# Reshaping a minibinder against a DinB-like protein

The surface this binder covers is a long, mostly helical stretch of a DinB-like domain-containing protein from a Chthonomonadales bacterium. It runs from a hydrophobic patch near the target's N terminus, past an arginine and along a tyrosine-rich helix, to a loop near the C terminus. The binder, a minibinder of 66 residues, lays two helices across it.

Target sequence: MIDPIDVIVTDTRKAAETLAANLSAMPDDRQDWRPLDAGRSALDQVQECAVINDFCAAILRDRKTPEGWSYDSYKAECAKLDTPTKAVQALGEATERLAAAITAFPSDALEIEVKLPFGDDFRASFLRVILMPYYNMVYHTGQIAYIQTLYGDTQMHGM

Starting binder sequence: MSMKRFIELMDELGQIPQQKKQATAELLKKVEEGEMTKEEAVIKIDRAFKEKMFKHMDEVEEEFLS

Computed backbone of the complex, before any changes:
Amino acid sequence: MIDPIDVIVTDTRKAAETLAANLSAMPDDRQDWRPLDAGRSALDQVQECAVINDFCAAILRDRKTPEGWSYDSYKAECAKLDTPTKAVQALGEATERLAAAITAFPSDALEIEVKLPFGDDFRASFLRVILMPYYNMVYHTGQIAYIQTLYGDTQMHGM
Amino acid sequence: MSMKRFIELMDELGQIPQQKKQATAELLKKVEEGEMTKEEAVIKIDRAFKEKMFKHMDEVEEEFLS
């Protein structure tokens, strides 16, 4: 008997491992390189995923957006992870806290909505909060894979 | 919910980074051939895959709850 929540947890863990492997496979001088001047570095994107995974875990534990959250506080948390090693470690730890929060979340509350701080009156179901960190990590793995291709690395990492 | 359909959707999502890398490599060949700029290729790829992923999340949520 397969629980679809267990599928999400398994895939979320694998997505975090793949994201970390893709950052770690980059040469030292490329991990914080910003393509096209205005582009985001791979490091920046792993920082986001680590912080977002903990943010979603907190929402699932408390069923509300953490008090005191702001874009400035979010940026400050990302900035603490200022080396690839710190960002990868934070990602792994945040992913395990997220997995625990997803596993503990009651299935009868999945359709209940929570307000998210991403604009005026932005609401999502708790199921969407469960899915968001997985999709975010897949998106940013794709972004890092794109950055790798820009400097000639066409190899798939962490698969 | 169809568990088979749900698992198929999740498998599709897992393939997206590889698809994006392949599509980027293909567009960069066109950049080398002078058919588009690198900036145009970046924008085209990001828009296509971002739209795909949002639509896919809607489909997964809908299947899960059906």

All structures and binding outcomes here are computed predictions, and none is measured. Each variant makes one or two swaps in the incumbent, the best design so far, and is compared with it. Target residues are always labelled as such; all others belong to the binder.

## 1. K21H + A25K

In the K21H + A25K variant, predicted binding is far weaker than in the starting design. K21, on helix 1, packs against target A145, T154 and M156 and hydrogen-bonds to target Q148 and the backbone of target D153 and Q155. Histidine trades this network for a hydrogen bond to target T149, while K25 finds no lasting partner. Losing lysine's reach at 21 is a plausible cause, though the swaps are not separated.

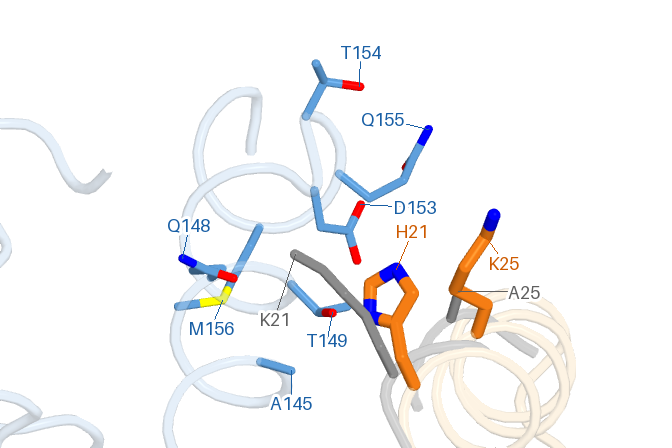
K21H + A25K near target Q148, T149 and D153 to M156, with old side chains gray, new ones orange and target residues blue. Here and below, any dashes link polar atoms that lie close in one sampled model; some don't hold up in repeat predictions, and the text doesn't count them.

## 2. M3E

With M3E, binding is expected to stay about level with the incumbent. Near the start of helix 1, M3 rests on target I2 and P4. Glutamate shifts to target M1 and I2, hydrogen-bonding to the latter's backbone, and I7 and M10 gain packing nearby. The gains and losses seem to cancel, and the swap is not kept.

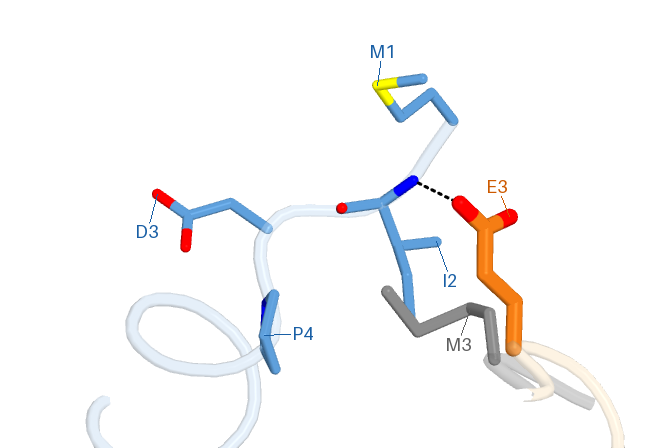
M3E beside target M1, I2, D3 and P4.

## 3. L28V

For L28V, predicted affinity is far lower than the incumbent's. L28, on helix 1, lies against target T149 and L150, whereas valine only grazes target T149. Both side chains are hydrophobic, so the likely problem is that valine is too short to span the gap.

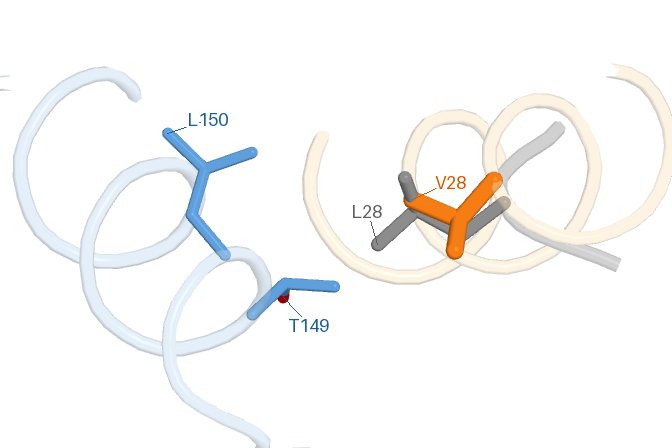
L28V opposite target T149 and L150.

## 4. F6R

Much weaker binding is computed for F6R. F6, on helix 1, sits against the nonpolar target residues P4, V7 and I8. The variant cannot be placed reliably on the target, so its contacts are unknown, but burying a charge in that patch would probably be costly.

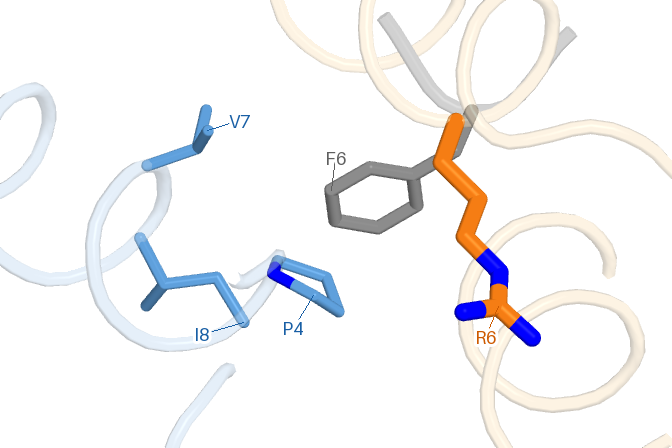
F6R with target P4, V7 and I8.

## 5. D46T + E61R

Judged against the incumbent, D46T + E61R greatly diminishes predicted binding. Both swaps are on helix 2. Threonine loses the hydrogen bond from D46 to target Y139. E61 forms a salt bridge with target R128, hydrogen-bonds to target S125 and touches target L127, while arginine merely brushes target L131. Either loss could contribute.

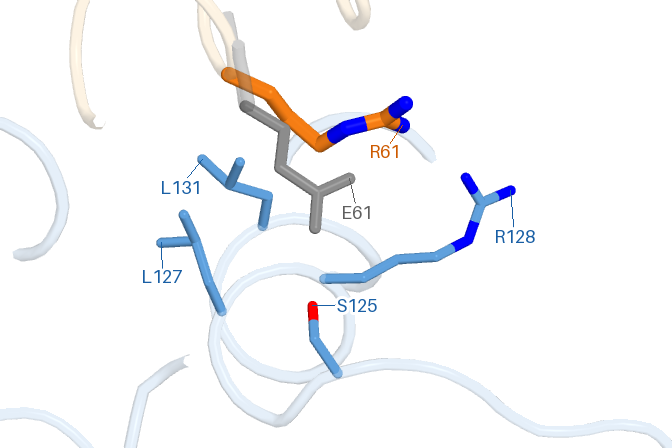
E61R among target S125, L127, R128 and L131.

## 6. P17W + F64Y

In the P17W + F64Y variant, the modelled association is far weaker than in the incumbent. On helix 1, tryptophan keeps proline's contacts with target V138 and T141 and adds target T18 and A145. On helix 2, tyrosine keeps phenylalanine's contacts with target P4, I5, I8, L110 and L127. A hydroxyl may be unwelcome among those nonpolar groups, and binder D11 now approaches the like-charged target D11, but the contacts offer no clear explanation.

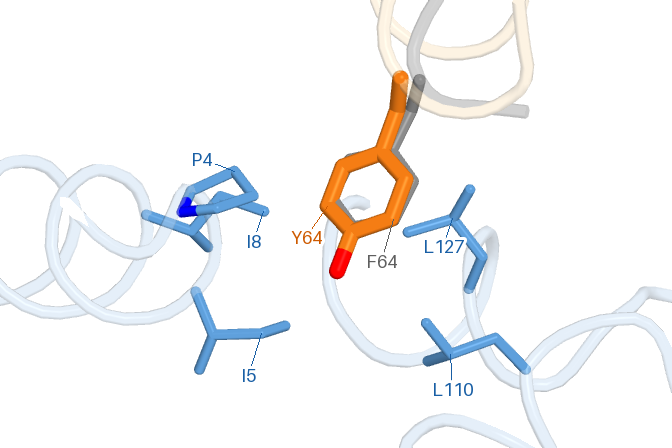
F64Y amid target P4, I5, I8, L110 and L127.

## 7. G14Y + V42L

With G14Y + V42L, binding is expected to fall sharply. G14, on helix 1, hardly meets target Y134; tyrosine reaches target D11 and K14 and hydrogen-bonds to the former's backbone. On helix 2, leucine keeps valine's contact with target Y146 but loses target L36, and D46 loses its hydrogen bond to target Y139. The added bulk may disturb how the helices sit, despite the new contacts.

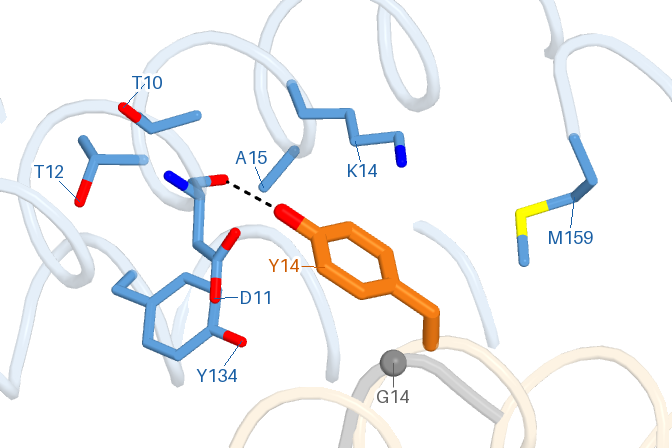
G14Y near target D11, K14 and Y134.

## 8. L28F

For L28F, predicted affinity is higher than the incumbent's. Phenylalanine meets the same target residues as leucine, T149 and L150, and D46 gains packing against target Y139. The larger ring probably covers this patch more fully, which fits the loss seen with the smaller valine. This variant becomes the incumbent.

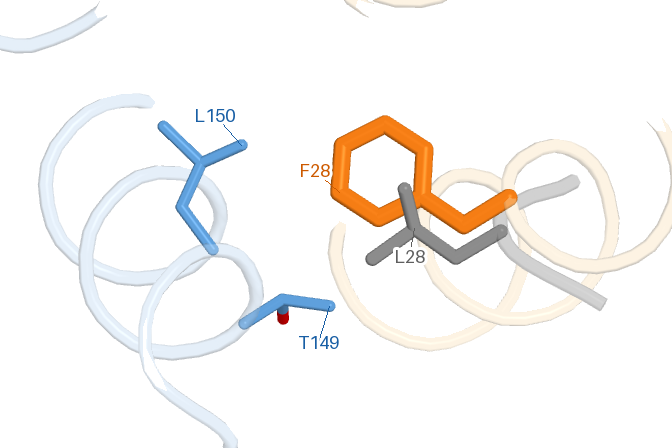
L28F opposite target T149 and L150.

## 9. V42I

Weaker binding is computed for V42I. Isoleucine touches target L36 and Y146 just as valine does, so the contacts do not explain the drop. There may be little room for an extra carbon, a reading consistent with the earlier variant containing V42L.

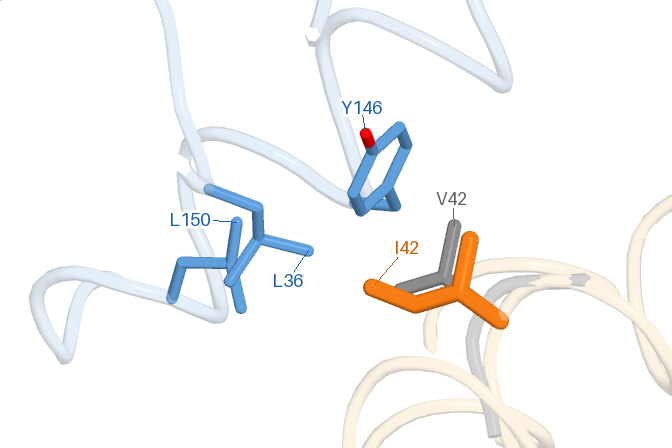
V42I beside target L36, Y146 and L150.

## 10. F28Q

Judged against the incumbent, F28Q greatly reduces predicted binding. Glutamine only skims target T149 and L150, where the ring sits firmly. V42 also loses its packing with target L36, and D46 its packing with target Y139. Position 28 appears to need hydrophobic bulk, which a flexible polar side chain cannot supply.

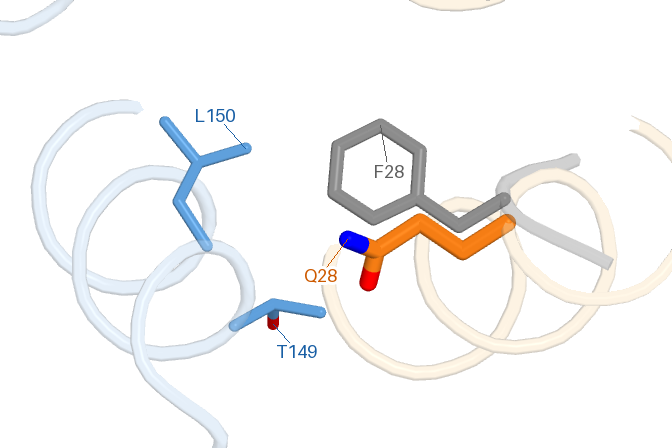
F28Q opposite target T149 and L150.

## 11. D58P + E61D

In the D58P + E61D variant, predicted binding is far weaker than in the incumbent. D58 and E61 both form salt bridges with target R128. No dependable arrangement of the new complex emerges, leaving only general chemistry as a guide: proline removes a charge and may distort helix 2, while aspartate keeps its charge but has less reach than glutamate.

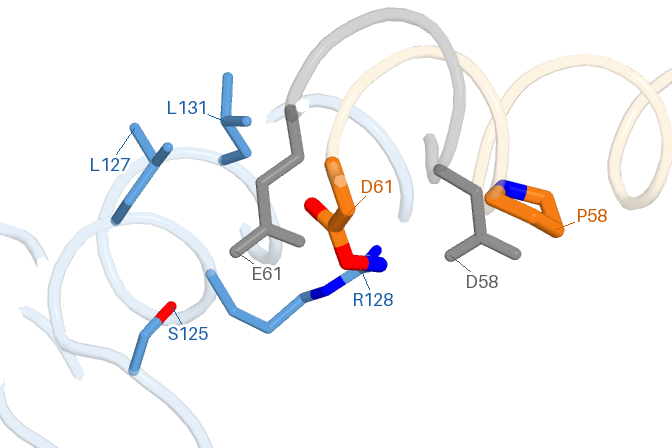
D58P + E61D with target S125, L127, R128 and L131.

## 12. K20E

With K20E, binding is expected to decrease. K20, on helix 1, lies over target G142 and hydrogen-bonds to target Q143. Glutamate, shorter and oppositely charged, holds no stable contact. D46 picks up a hydrogen bond to target Q143, but this apparently does not make up for the lysine.

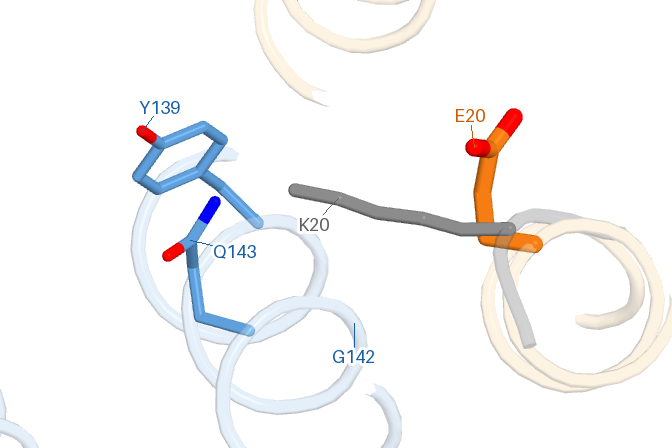
K20E near target Y139, G142 and Q143.

## 13. F28L + E61R

For F28L + E61R, predicted affinity is far lower than the incumbent's. Leucine undoes the earlier gain at 28 and here scarcely reaches target T149. At 61, the salt bridge to target R128 gives way to two positive charges close together. Both swaps probably contribute, although E61R is not tested alone.

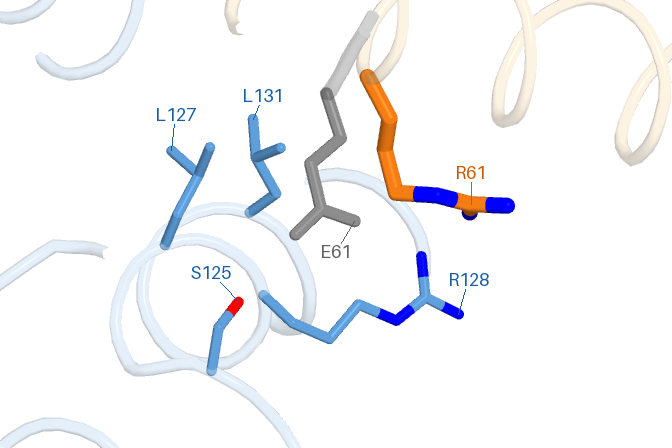
E61R beside target S125, L127, R128 and L131.

## 14. F6S + V60A

Much weaker binding is computed for F6S + V60A. In the incumbent, F6 covers target P4, V7 and I8, and V60, on helix 2, meets target L131. The variant's position on the target is too uncertain to read contacts from. Both swaps remove nonpolar surface, a plausible cause that cannot be assigned to either alone.

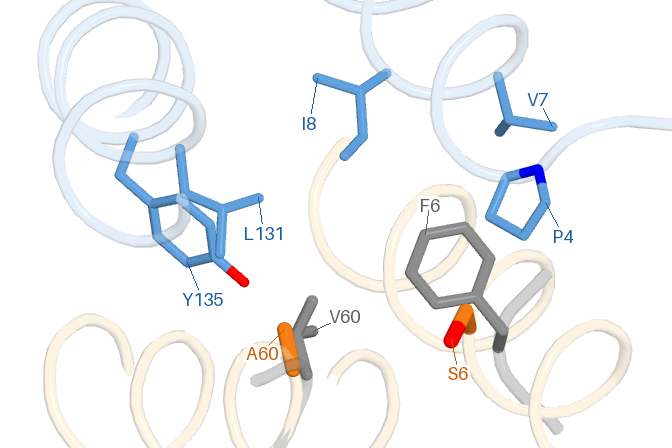
F6S + V60A with target P4, V7, I8 and L131.

## 15. E39L + L65F

Judged against the incumbent, E39L + L65F improves predicted binding. At the end of helix 2, phenylalanine keeps leucine's contacts with target E111 and L127 and adds target L110. Earlier in that helix, L39 touches target L36 more lightly than glutamate does. Wider hydrophobic coverage at 65 could explain the gain, but so could removing the charge at 39. Both swaps pass into the new incumbent.

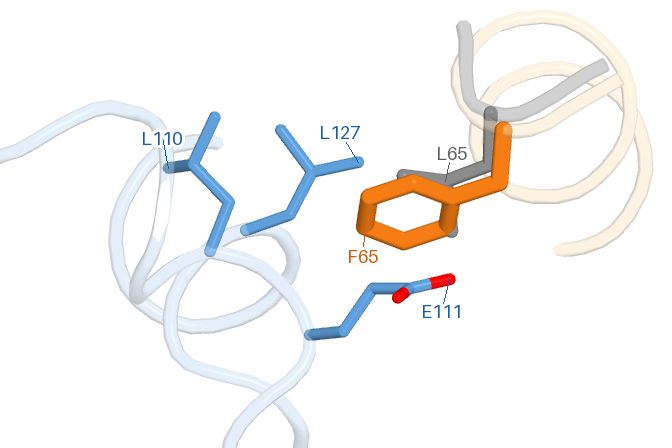
L65F beside target L110, E111 and L127.

## 16. P17W + F49H

In the P17W + F49H variant, modelled binding is weaker than in the incumbent. Tryptophan adds target T18, A145, M156 and M159 to proline's partners. On helix 2, histidine meets target Y139, whereas F49 has no persistent contact. However, packing is lost between I16 and target V138, K21 and target Q155, and E61 and target R128, suggesting that the additions disturb the existing fit.

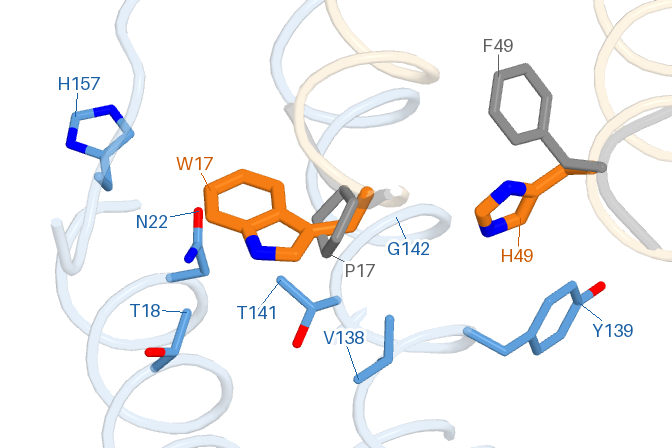
P17W + F49H near target T18, V138, Y139 and T141.

## 17. M3E + T24S

With M3E + T24S, binding is expected to drop steeply. E3 again moves from target I2 and P4 to target M1 and I2. T24, on helix 1, nestles against target Y146 and T149, while serine keeps only a faint contact with target Y146. Since M3E alone is about neutral, the loss of threonine's methyl group is the likelier cause, though that comparison comes from an earlier incumbent.

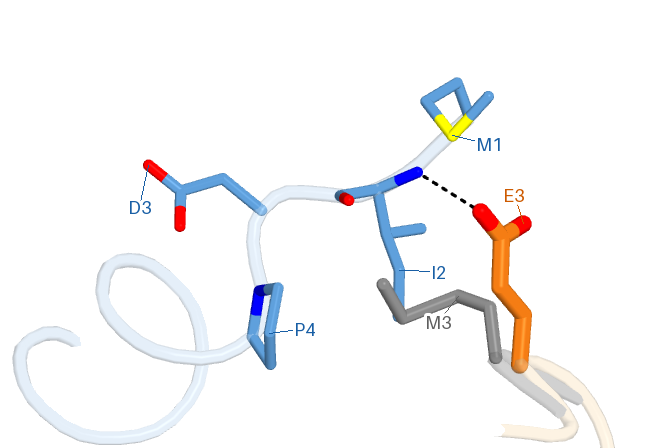
M3E next to target M1, I2, D3 and P4.

## 18. P17W

For P17W alone, predicted affinity is lower than the incumbent's. Tryptophan again extends beyond target V138 and T141 to target T18, A145, M156 and M159. Again I16 loses its packing with target V138, and K21 with target Q155, so these losses do not require F49H. Every variant containing W17 is predicted to bind less well, suggesting that the ring gains contacts at the expense of its neighbours' fit.

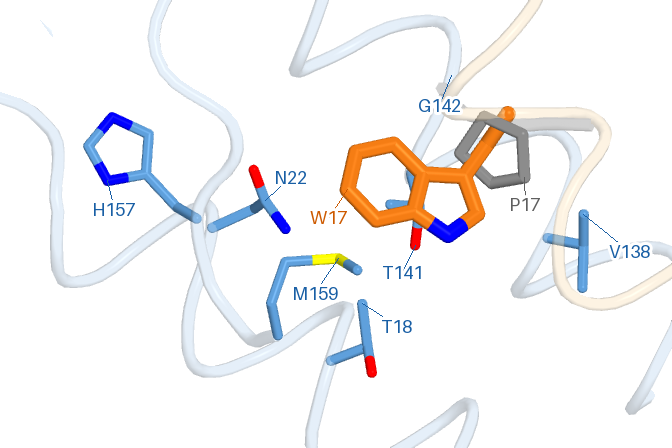
P17W among target T18, V138, T141 and M159.

## 19. H56N

Essentially unaltered binding is computed for H56N. On helix 2, both histidine and asparagine lie against target Y135 and hydrogen-bond to it, so the amide appears to be an adequate substitute for the ring. The incumbent keeps H56.

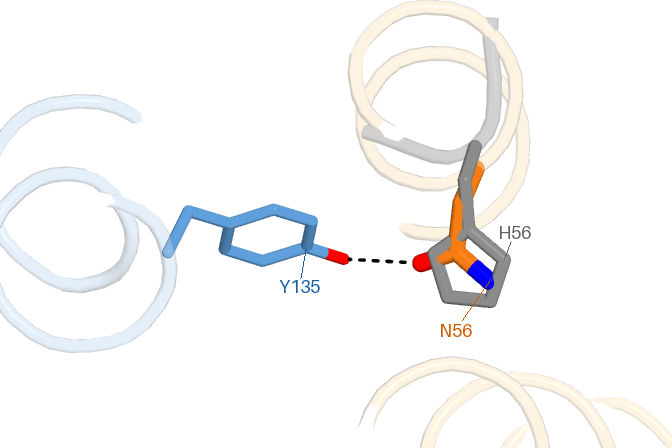
H56N beside target Y135.

## The final design and what the target wants

The best design is variant 15, which carries L28F + E39L + L65F and is predicted to bind far better than the starting design.

Final binder sequence: MSMKRFIELMDELGQIPQQKKQATAELFKKVEEGEMTKLEAVIKIDRAFKEKMFKHMDEVEEEFFS

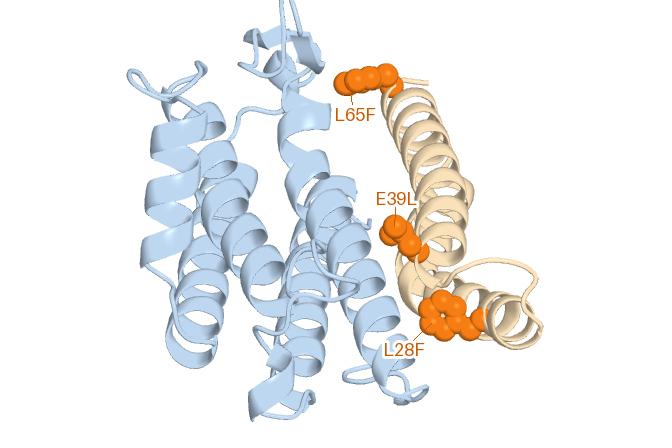
The whole final complex, with the target pale blue, the binder pale orange and the side chains changed by L28F + E39L + L65F as orange spheres.

The predictions favor large hydrophobic side chains at both ends of the interface. At one end, F6, F64 and F65 together cover target P4, I5, V7, I8, L110 and L127, although the benefit of F65 is seen only together with L39. At the other, position 28 faces target T149 and L150, where phenylalanine outperforms leucine, and valine and glutamine fare much worse.

Between these ends, they favor polar side chains that can reach specific partners: K20 for target Q143, K21 for target Q148 and the following loop, D46 for target Y139, and the acidic D58 and E61 for target R128. Of these, only K20 is tested alone. Compact residues appear to suit the close-fitting positions P17, T24 and V42, while position 3 tolerates glutamate and position 56 asparagine.

The predictions argue against putting charged or polar groups into the hydrophobic patches, shortening or reversing the charge of the side chains that make polar contacts, and placing a positive charge near target R128. They also disfavor extra bulk at 17 and 42, even when the larger side chain keeps its old partners or adds new ones.